The target is a DUF3298 domain-containing protein from Mycobacterium, possibly a single domain of it: MRHINEKDIAELIRRYNEWRRIYYYAGQAEPNEPDWQNDRLYFSDGYPYPDWSAYILERDPEGQYHVLHASTERRNIPLETSRAVFSRIQDAGKYIVYEIADLLRVSLGLDSLEKKWRDAGLDPEVNKIFLSDKQAKYELRSDAKAYLIAYSGGIQPYHHILRLSYDQLDVALLEGFPESVTNRLPANPR

The starting binder is a nanobody (VHH): EVQLQASGGGFVQPGGSLRLSCAASGYTDGIAYMGWFRQAPGKEREFVSAINGNNGSRTYYADSVKGRFTISRDNSKNTVYLQMNSLRAEDTATYYCAPGGFYPGGRFGAAYDYWGQGTQVTVSS

Computed backbone of the complex, before any changes:
């Protein structure tokens, strides 16, 4: 098992907390602050109240970044399921930002980025490679070391994050937000 | 749906060893952790050990079994093992395997009320 380098997570934490502020500006209950538990980083929503959930980031011995999802769904202890495994920390980070931000979009009545990416299908700059009947790797054509591993069924829409910077992802996620929210953001937030 | 079969229990003297197996069948894809729990008569079920279901890179142990028990998995057989060494009378219990997850604050627990059949471990002179 490997620890997550603090420098490598600093941008993720900053970006996630910016989206928590965007929740607040939008009048929505923001997700919890990130929380370390035994070398796992929790991005929780609604904790500690019943039916809370979390995205969980952890690193394996090979240096890959696992993102899991935990949900209580009327259980005392949440069931954890794997969502994806990423080769790069920034991709795991963008995935977590995408998940919480796209949920906010739906809450505001905006079209989800998930739907846009699902309708677009496989990104032309990404290869989908079957690893087994249950797992597939999505990797950039320009850099095979930039990849994610996910369930093999269908086309997982979030693979589109592999091509984006954090800033490009934020631009996509903020599209259509009310001026009452965007006017409260820094003029040059990057 | 998910079928979990624990086996490998038996009678053993103090200081002895046993190896338990948990064979899983049905839908196990996506379950992040598989764990061992035990229950002695008249006591609450307690956590023993857990292993990450993806690649087995992360393991957990209750303080009472650290250094004596080792959890492992064989991905080719979809089976989780619990090697129990230096057994003590207080290890006597029915042992169960179940899928699980973490509660913030570092506590591991079973996610379902369904436990399947257990396997009896009896440690006695």
């Amino acid at each position: 098992m490997r620890h997550i380098n603090e420098k490598d997570i600093a941008e993720l934490i900053r970006r996630y907390n910016e989206w928590r502020r965007i929740y607040y500006y939008a009048g929505q209950a923001e997700p919890n602050e990130p929380d370390w538990q035994n070398d796992r980083l929790y991005f929780s929503d609604g904790y500690p109240y019943p039916d809370w959930s979390a995205y969980i980031l952890e690193r394996d011995p090979e240096g890959q970044y696992h993102v899991l999802h935990a949900s209580t769904e009327r259980r005392n202890i949440p069931l954890e399921t794997s969502r994806a495994v990423f080769s790069r920390i920034q991709d795991a980070g963008k995935y977590i930002v995408y998940e919480i931000a796209d949920l906010l979009r739906v809450s505001l009545g905006l079209d989800s980025l998930e739907k846009k990416w699902r309708d677009a299908g496989l990104d032309p700059e990404v290869n989908k490679i079957f690893l087994s009947d249950k797992q597939a790797k999505y990797e950039l054509r320009s850099d095979a070391k930039a990849y994610l591993i996910a369930y093999s069924g269908g086309i997982q829409p979030y693979h589109h994050i592999l091509r984006l910077s954090y800033d490009q992802l934020d631009v996509a996620l903020l599209e259509g937000f009310p001026e009452s929210v965007t006017n409260r953001l820094p003029a040059n937030p990057r | 749906e998910v079928q979990l079969q624990a086996s490998g229990g038996g009678f053993v003297q103090p200081g002895g060893s046993l190896r338990l197996s948990c064979a899983a069948s049905g839908y196990t894809d996506g379950i992040a952790y598989m764990g061992w729990f035990r229950q002695a008569p008249g006591k609450e079920r307690e956590f023993v050990s857990a292993i990450n279901g993806n690649n087995g890179s992360r393991t957990y142990y209750a303080d009472s079994v650290k250094g004596r028990f080792t959890i492992s998995r064989d991905n080719s057989k979809n089976t989780v093992y619990l090697q129990m060494n230096s057994l003590r009378a207080e290890d006597t219990a029915t042992y169960y395997c179940a899928p699980g997850g973490f509660y913030p604050g570092g506590r591991f627990g079973a996610a379902y009320d369904y436990w399947g059949q257990g396997t009896q471990v009896t440690v006695s002179s």

The site is a set of target strands carrying R40, E58, D60, H66, L68 and L79 to S82, edged by loops that include Y47, W52, I77 and P78. All three binder CDRs reach it, and residues are numbered sequentially along each chain, with no antibody scheme. The structures and binding effects described here come from computation, and none is an experimental measurement. Each step makes one swap in the current lead, the best design so far, and is judged against it.

## Step 1: F102P

F102P, in CDR3, is predicted to destabilize the complex severely. The phenylalanine rests against target R40, while its backbone hydrogen-bonds to target E80. Proline has neither an aromatic ring nor a backbone NH, so it probably gives up both interactions. The variant cannot be placed reliably on the target.

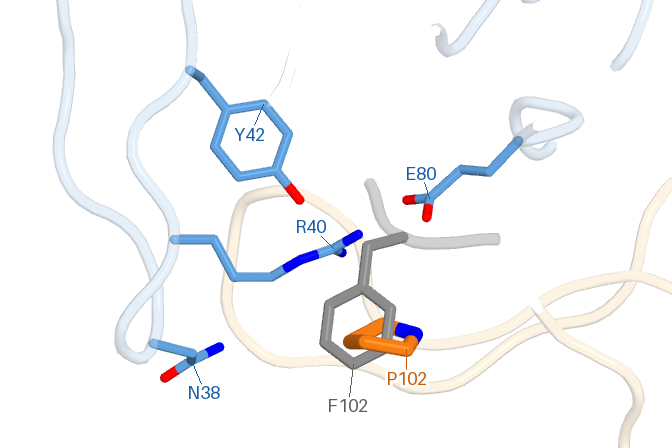
F102P beside target N38, R40, Y42 and E80, with the old side chain gray, the new one orange and target residues blue. Here and below, any dashes link polar atoms that lie close in one sampled model; the text goes by what most predictions agree on, which may be fewer bonds.

## Step 2: R58Y

In CDR2, R58Y is predicted to destabilize the complex. The arginine touches target M1 and forms a salt bridge with target E58, though it also sits near the like charge of target R40. A rigid tyrosine ring may fit poorly here, but without a dependable pose the cause remains open.

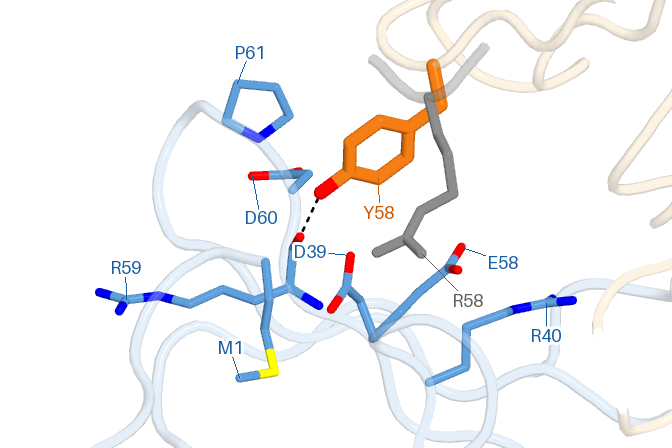
R58Y with target D39, R40, E58 and D60 among its neighbors.

## Step 3: P104V

A large predicted loss of stability follows P104V. This CDR3 proline lies against the target's Y47 and W52, and proline rings pair well with aromatic faces. Valine, which yields no trustworthy pose, is also nonpolar, so ring shape or backbone restraint likely matters.

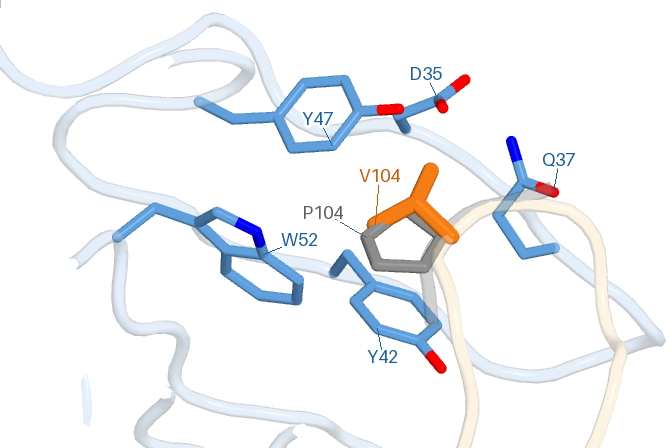
P104V near target Q37, Y42, Y47 and W52.

## Step 4: G101I

G101I is predicted to destabilize the complex greatly. This CDR3 glycine only grazes target P78 and E80, and the variant's placement is uncertain. Sparse contact need not mean spare room: the loop may run too close to the target to admit a branched side chain.

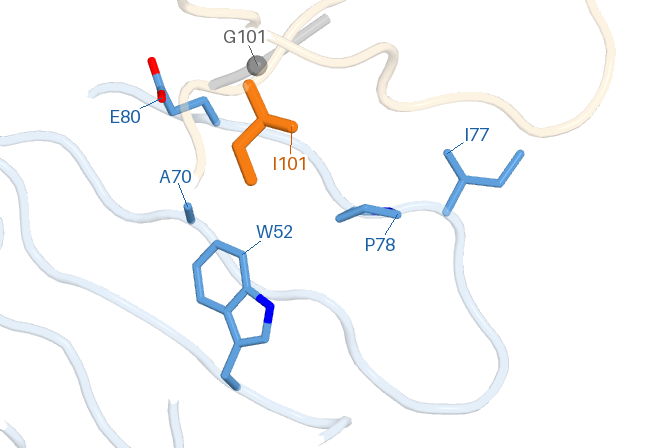
G101I with target W52, I77, P78 and E80.

## Step 5: N55S

The CDR2 swap N55S is predicted to stabilize the complex and becomes the current lead. Asparagine hydrogen-bonds to target D60, whereas the shorter serine bonds to target Q64. Elsewhere, binder G106 gains a backbone hydrogen bond to target N38, and binder S57 leaves target P61. The benefit may therefore come from a small resettling of the interface.

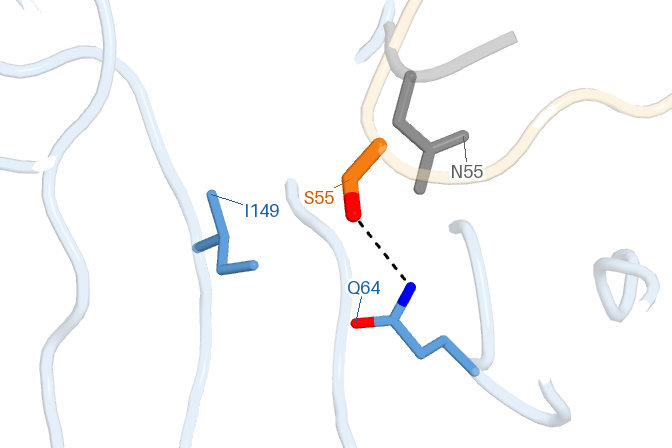
N55S near target Q64 and I149, with the old binder laid onto the new pose.

## Step 6: A32L

With A32L, in CDR1, the complex is predicted to be far less stable. Alanine nestles against target L68, T81 and S82 and shares a backbone hydrogen bond with target E80. Leucine gives no reliable pose, plausibly because its bulk pushes the two backbones apart.

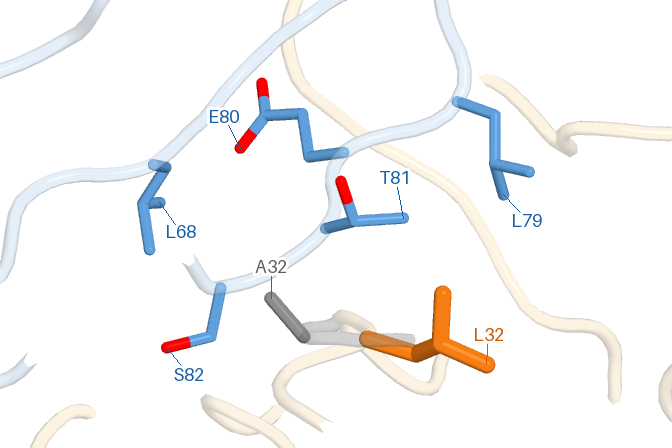
A32L near target L68, E80, T81 and S82, with the variant laid onto the earlier design's pose.

## Step 7: F102P

F102P, now made alongside S55, is again predicted to destabilize the complex severely. The phenylalanine still contacts target R40 and bonds through its backbone to target E80, and the proline variant again lacks a credible placement. The change in CDR2 does not appear to compensate.

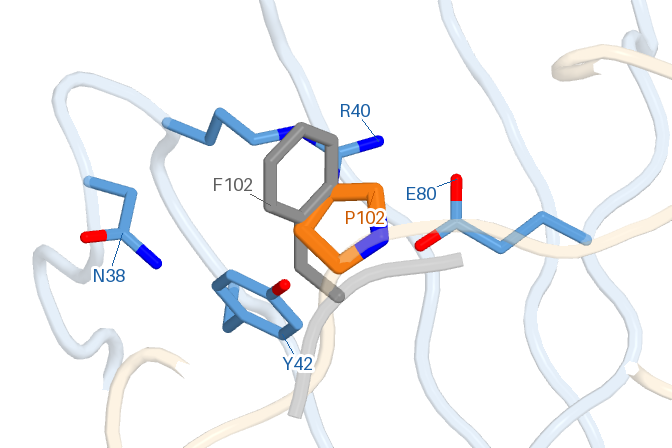
F102P among target N38, R40, Y42 and E80.

## Step 8: T28E

T28E leaves predicted stability about the same and is not carried forward. The CDR1 threonine just brushes target K134. Glutamate could in principle pair with that lysine, but it makes no lasting target contact. An opposite charge nearby does not guarantee a salt bridge.

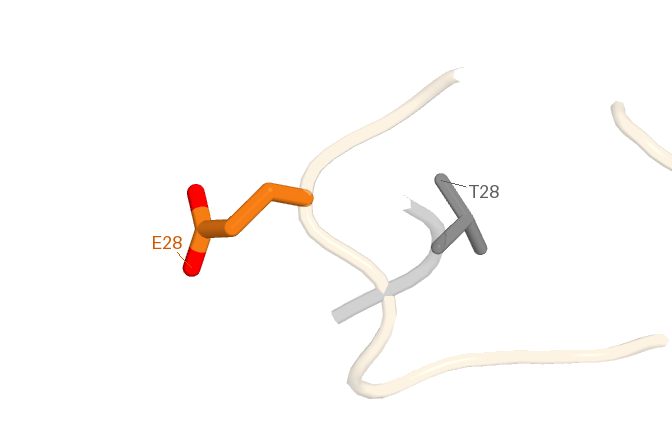
T28E, with the old binder laid onto the new pose and no target residue close enough to draw.

## Step 9: G100L

Predicted stability falls sharply with G100L. This CDR3 glycine makes a backbone-to-backbone hydrogen bond with target E80, and the leucine variant has no dependable pose. Glycine allows close approach and unusual backbone angles, either of which this bond may require.

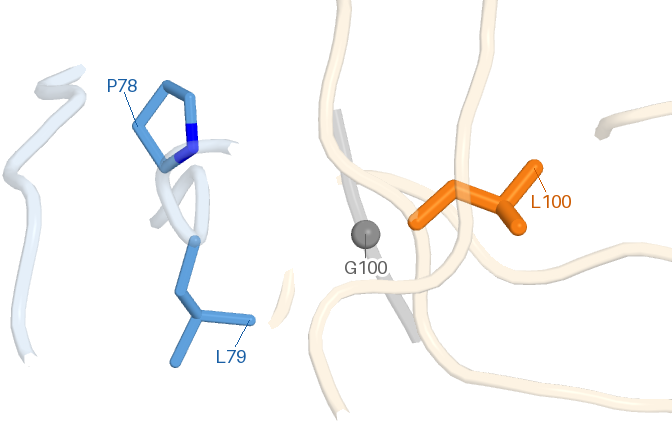
G100L beside target P78 and L79.

## Step 10: G100W

G100W is also predicted to destabilize the complex heavily. The largest side chain replaces the glycine that bonds to the backbone of target E80, and the binder's position becomes uncertain. As with leucine, crowding or a distorted loop is a reasonable inference.

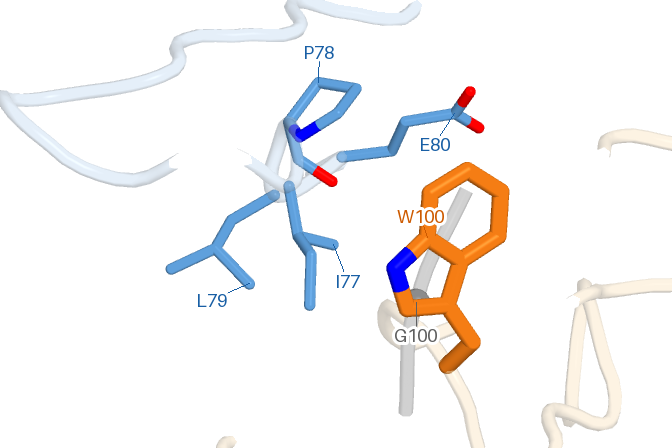
G100W with target I77, P78, L79 and E80.

## Step 11: F102G

F102G is predicted to destabilize the complex greatly. Glycine keeps a backbone NH that could bond to target E80, but has no ring to lay against target R40, and no reliable pose emerges. Together with the proline result, this suggests that the side chain itself matters, through contact or by holding the loop's shape.

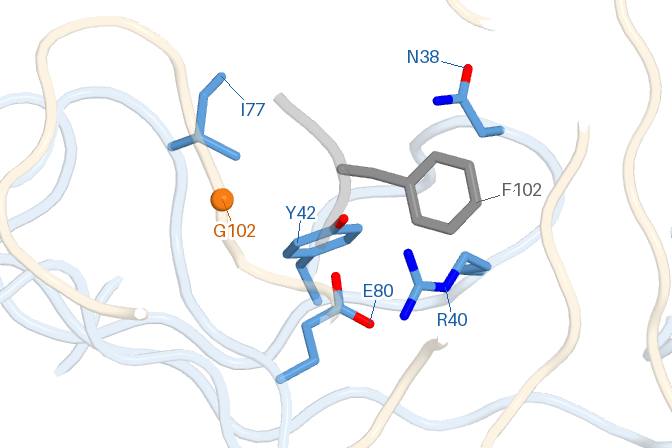
F102G near target R40, Y42, I77 and E80, with the variant laid onto the earlier design's pose.

## Step 12: R58I

R58I is predicted to stabilize the complex, and it joins S55 in the current lead. By this point the arginine touches target E58 and engages target D39 through a salt bridge and a hydrogen bond to its backbone. Isoleucine drops the D39 links and fits against target E58, D60 and H66, while binder framework residue Y60 gains a hydrogen bond to target E58.

Even charged residues offer carbon surface, and a compact nonpolar group may use it better than arginine does. Shape could also explain the contrast with tyrosine, although that swap was made before N55S.

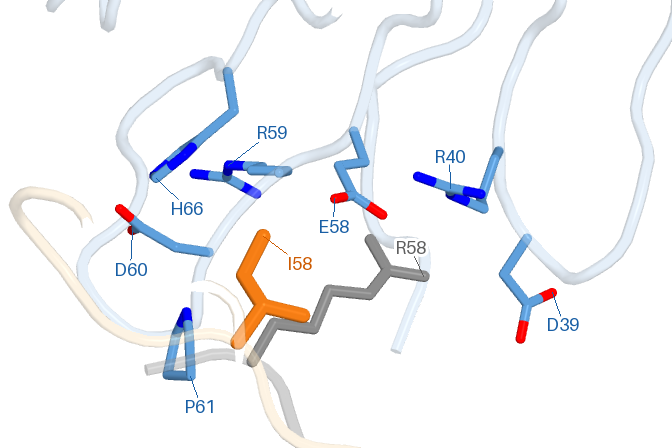
R58I with target D39, R40, E58, D60 and H66.

## Step 13: G101F

For G101F, the prediction is a much less stable complex. In the current lead, the glycine forms a backbone-to-backbone hydrogen bond with target P78. Phenylalanine, like isoleucine earlier, leaves the pose unresolved, consistent with too little room for a bulky side chain.

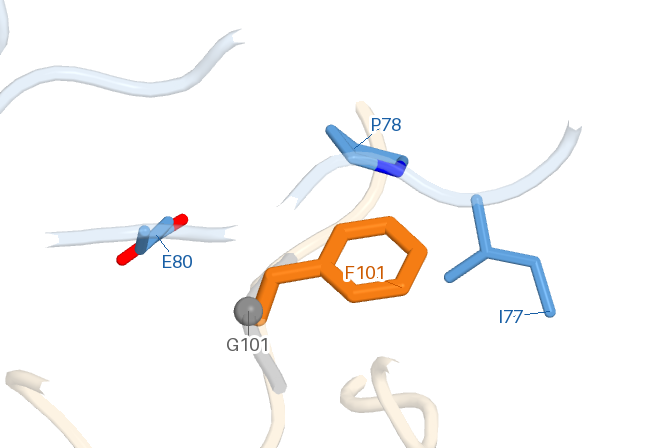
G101F beside target I77, P78 and E80.

## Step 14: N54V

N54V, in CDR2, is predicted to stabilize the complex and is added to the current lead. Asparagine hydrogen-bonds to target S82 and touches target V85. Valine instead leans on S82, and its backbone bonds to target Q135. Binder S55 picks up the V85 contact, while binder A32 loses its packing with target L68 and E80. A small nonpolar side chain may seat this loop better, enough to offset those losses.

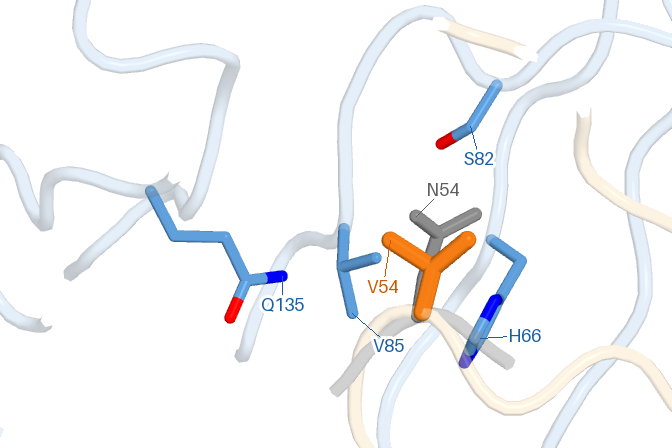
N54V among target H66, S82, V85 and Q135.

## Step 15: Y33N

Y33N makes little difference to predicted stability, so the current lead keeps its CDR1 tyrosine. That residue hydrogen-bonds to target E58 and covers target E58, L68 and E80. Asparagine concentrates on E80, touching it and bonding through both backbone and side chain.

The neighbors rearrange too. The backbone bond to target S82 passes from binder G30 to I31, binder A32 loses its E80 bond and T81 contact, and binder V54 reaches target Y151. These gains and losses seem to cancel.

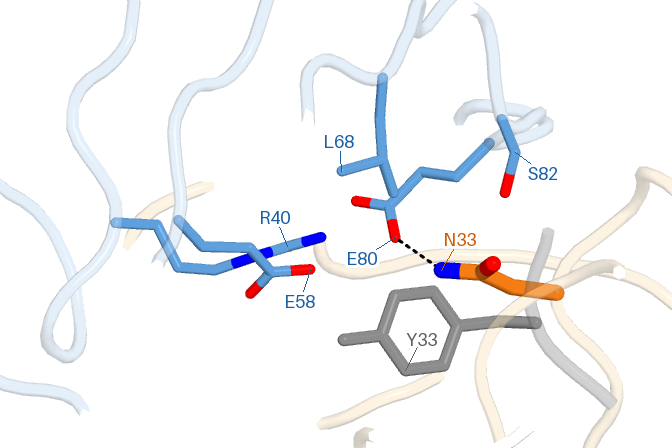
Y33N with target R40, E58, L68, E80 and S82.

## Step 16: G100P

G100P is predicted to destabilize the complex severely. The backbone bond to target E80 disappears, and proline holds no steady target contact. Binder G101 also loses its bond to target P78, and binder S55 parts from target H66 and V85, although binder A32 regains packing with target L68 and E80. Replacing this glycine appears to disturb the backbone pairing and, with it, CDR2.

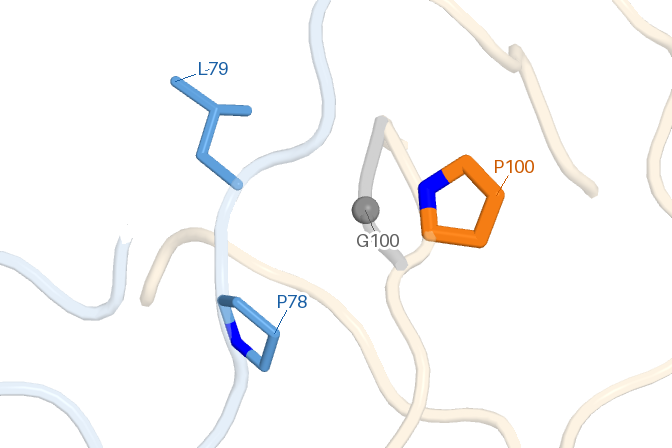
G100P beside target P78 and L79.

## Step 17: N52S

A large drop in predicted stability accompanies N52S. The CDR2 asparagine hydrogen-bonds to target H66, while serine keeps no stable contact, probably because it is too short. Binder A32 recovers its packing with target L68 and E80, without making up the loss. The same chemical change helped at binder position 55, so its value depends on the surroundings.

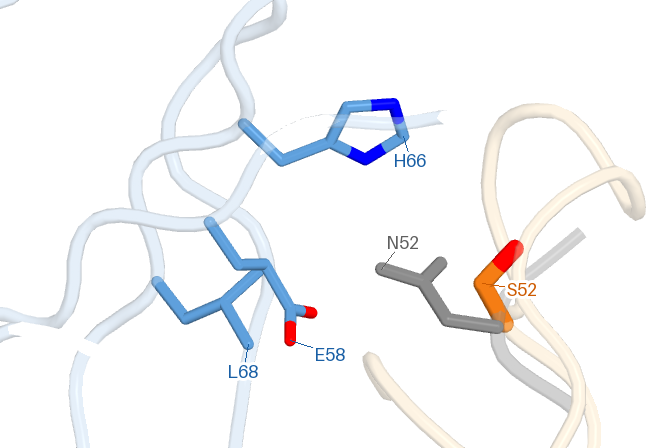
N52S near target E58, H66 and L68.

## Step 18: G100L

G100L, repeated in the current lead, is once more predicted to destabilize the complex greatly. Leucine only skims target P78 and E80, and the backbone bonds from binder positions 100 and 101 both vanish. Binder N52 loses target H66 and binder S55 loses target V85, while binder A32 again gains packing with target L68 and E80. The side chain seems to disrupt the close fit while adding almost no contact of its own.

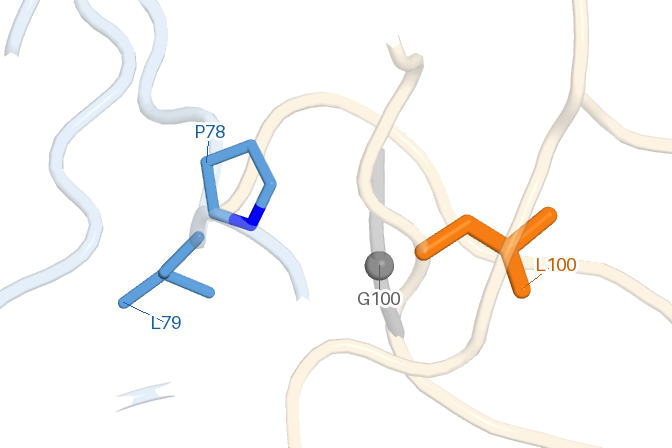
G100L next to target P78 and L79.

## What the target wants

The best design carries N55S, R58I and N54V, all in CDR2. It is predicted to form a far more stable complex than the starting binder, and its interface is modelled with confidence.

Its sequence is: EVQLQASGGGFVQPGGSLRLSCAASGYTDGIAYMGWFRQAPGKEREFVSAINGVSGSITYYADSVKGRFTISRDNSKNTVYLQMNSLRAEDTATYYCAPGGFYPGGRFGAAYDYWGQGTQVTVSS

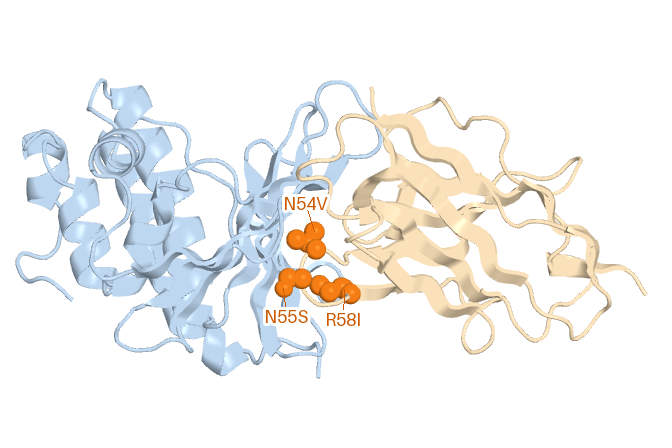
The whole final complex, with the target pale blue, the binder pale orange and side chains that differ from the start as orange spheres.

The predictions favor a binder whose backbone lies close along target P78 to S82. Binder G101 pairs with P78, G100 and A32 with E80, and G30 with S82. Keep glycine at 100 and 101 and a small residue at 32, since every larger replacement tried there is strongly disfavored. Further along CDR3, the predictions favor phenylalanine at 102 against target R40, and proline at 104 against target Y47 and W52. Avoid proline or glycine at 102 and valine at 104.

In CDR2, the favored residues are asparagine at 52 to reach target H66, valine at 54 against target S82, serine at 55 beside target H66 and V85, and isoleucine at 58 across target E58, D60 and H66. Serine at 52 and tyrosine at 58 are disfavored, while binder positions 28 and 33 tolerate the swaps tried without gaining from them. Overall, the predictions favor preserving the close backbone pairing of CDR1 and CDR3 and refining the fit of CDR2 with compact side chains.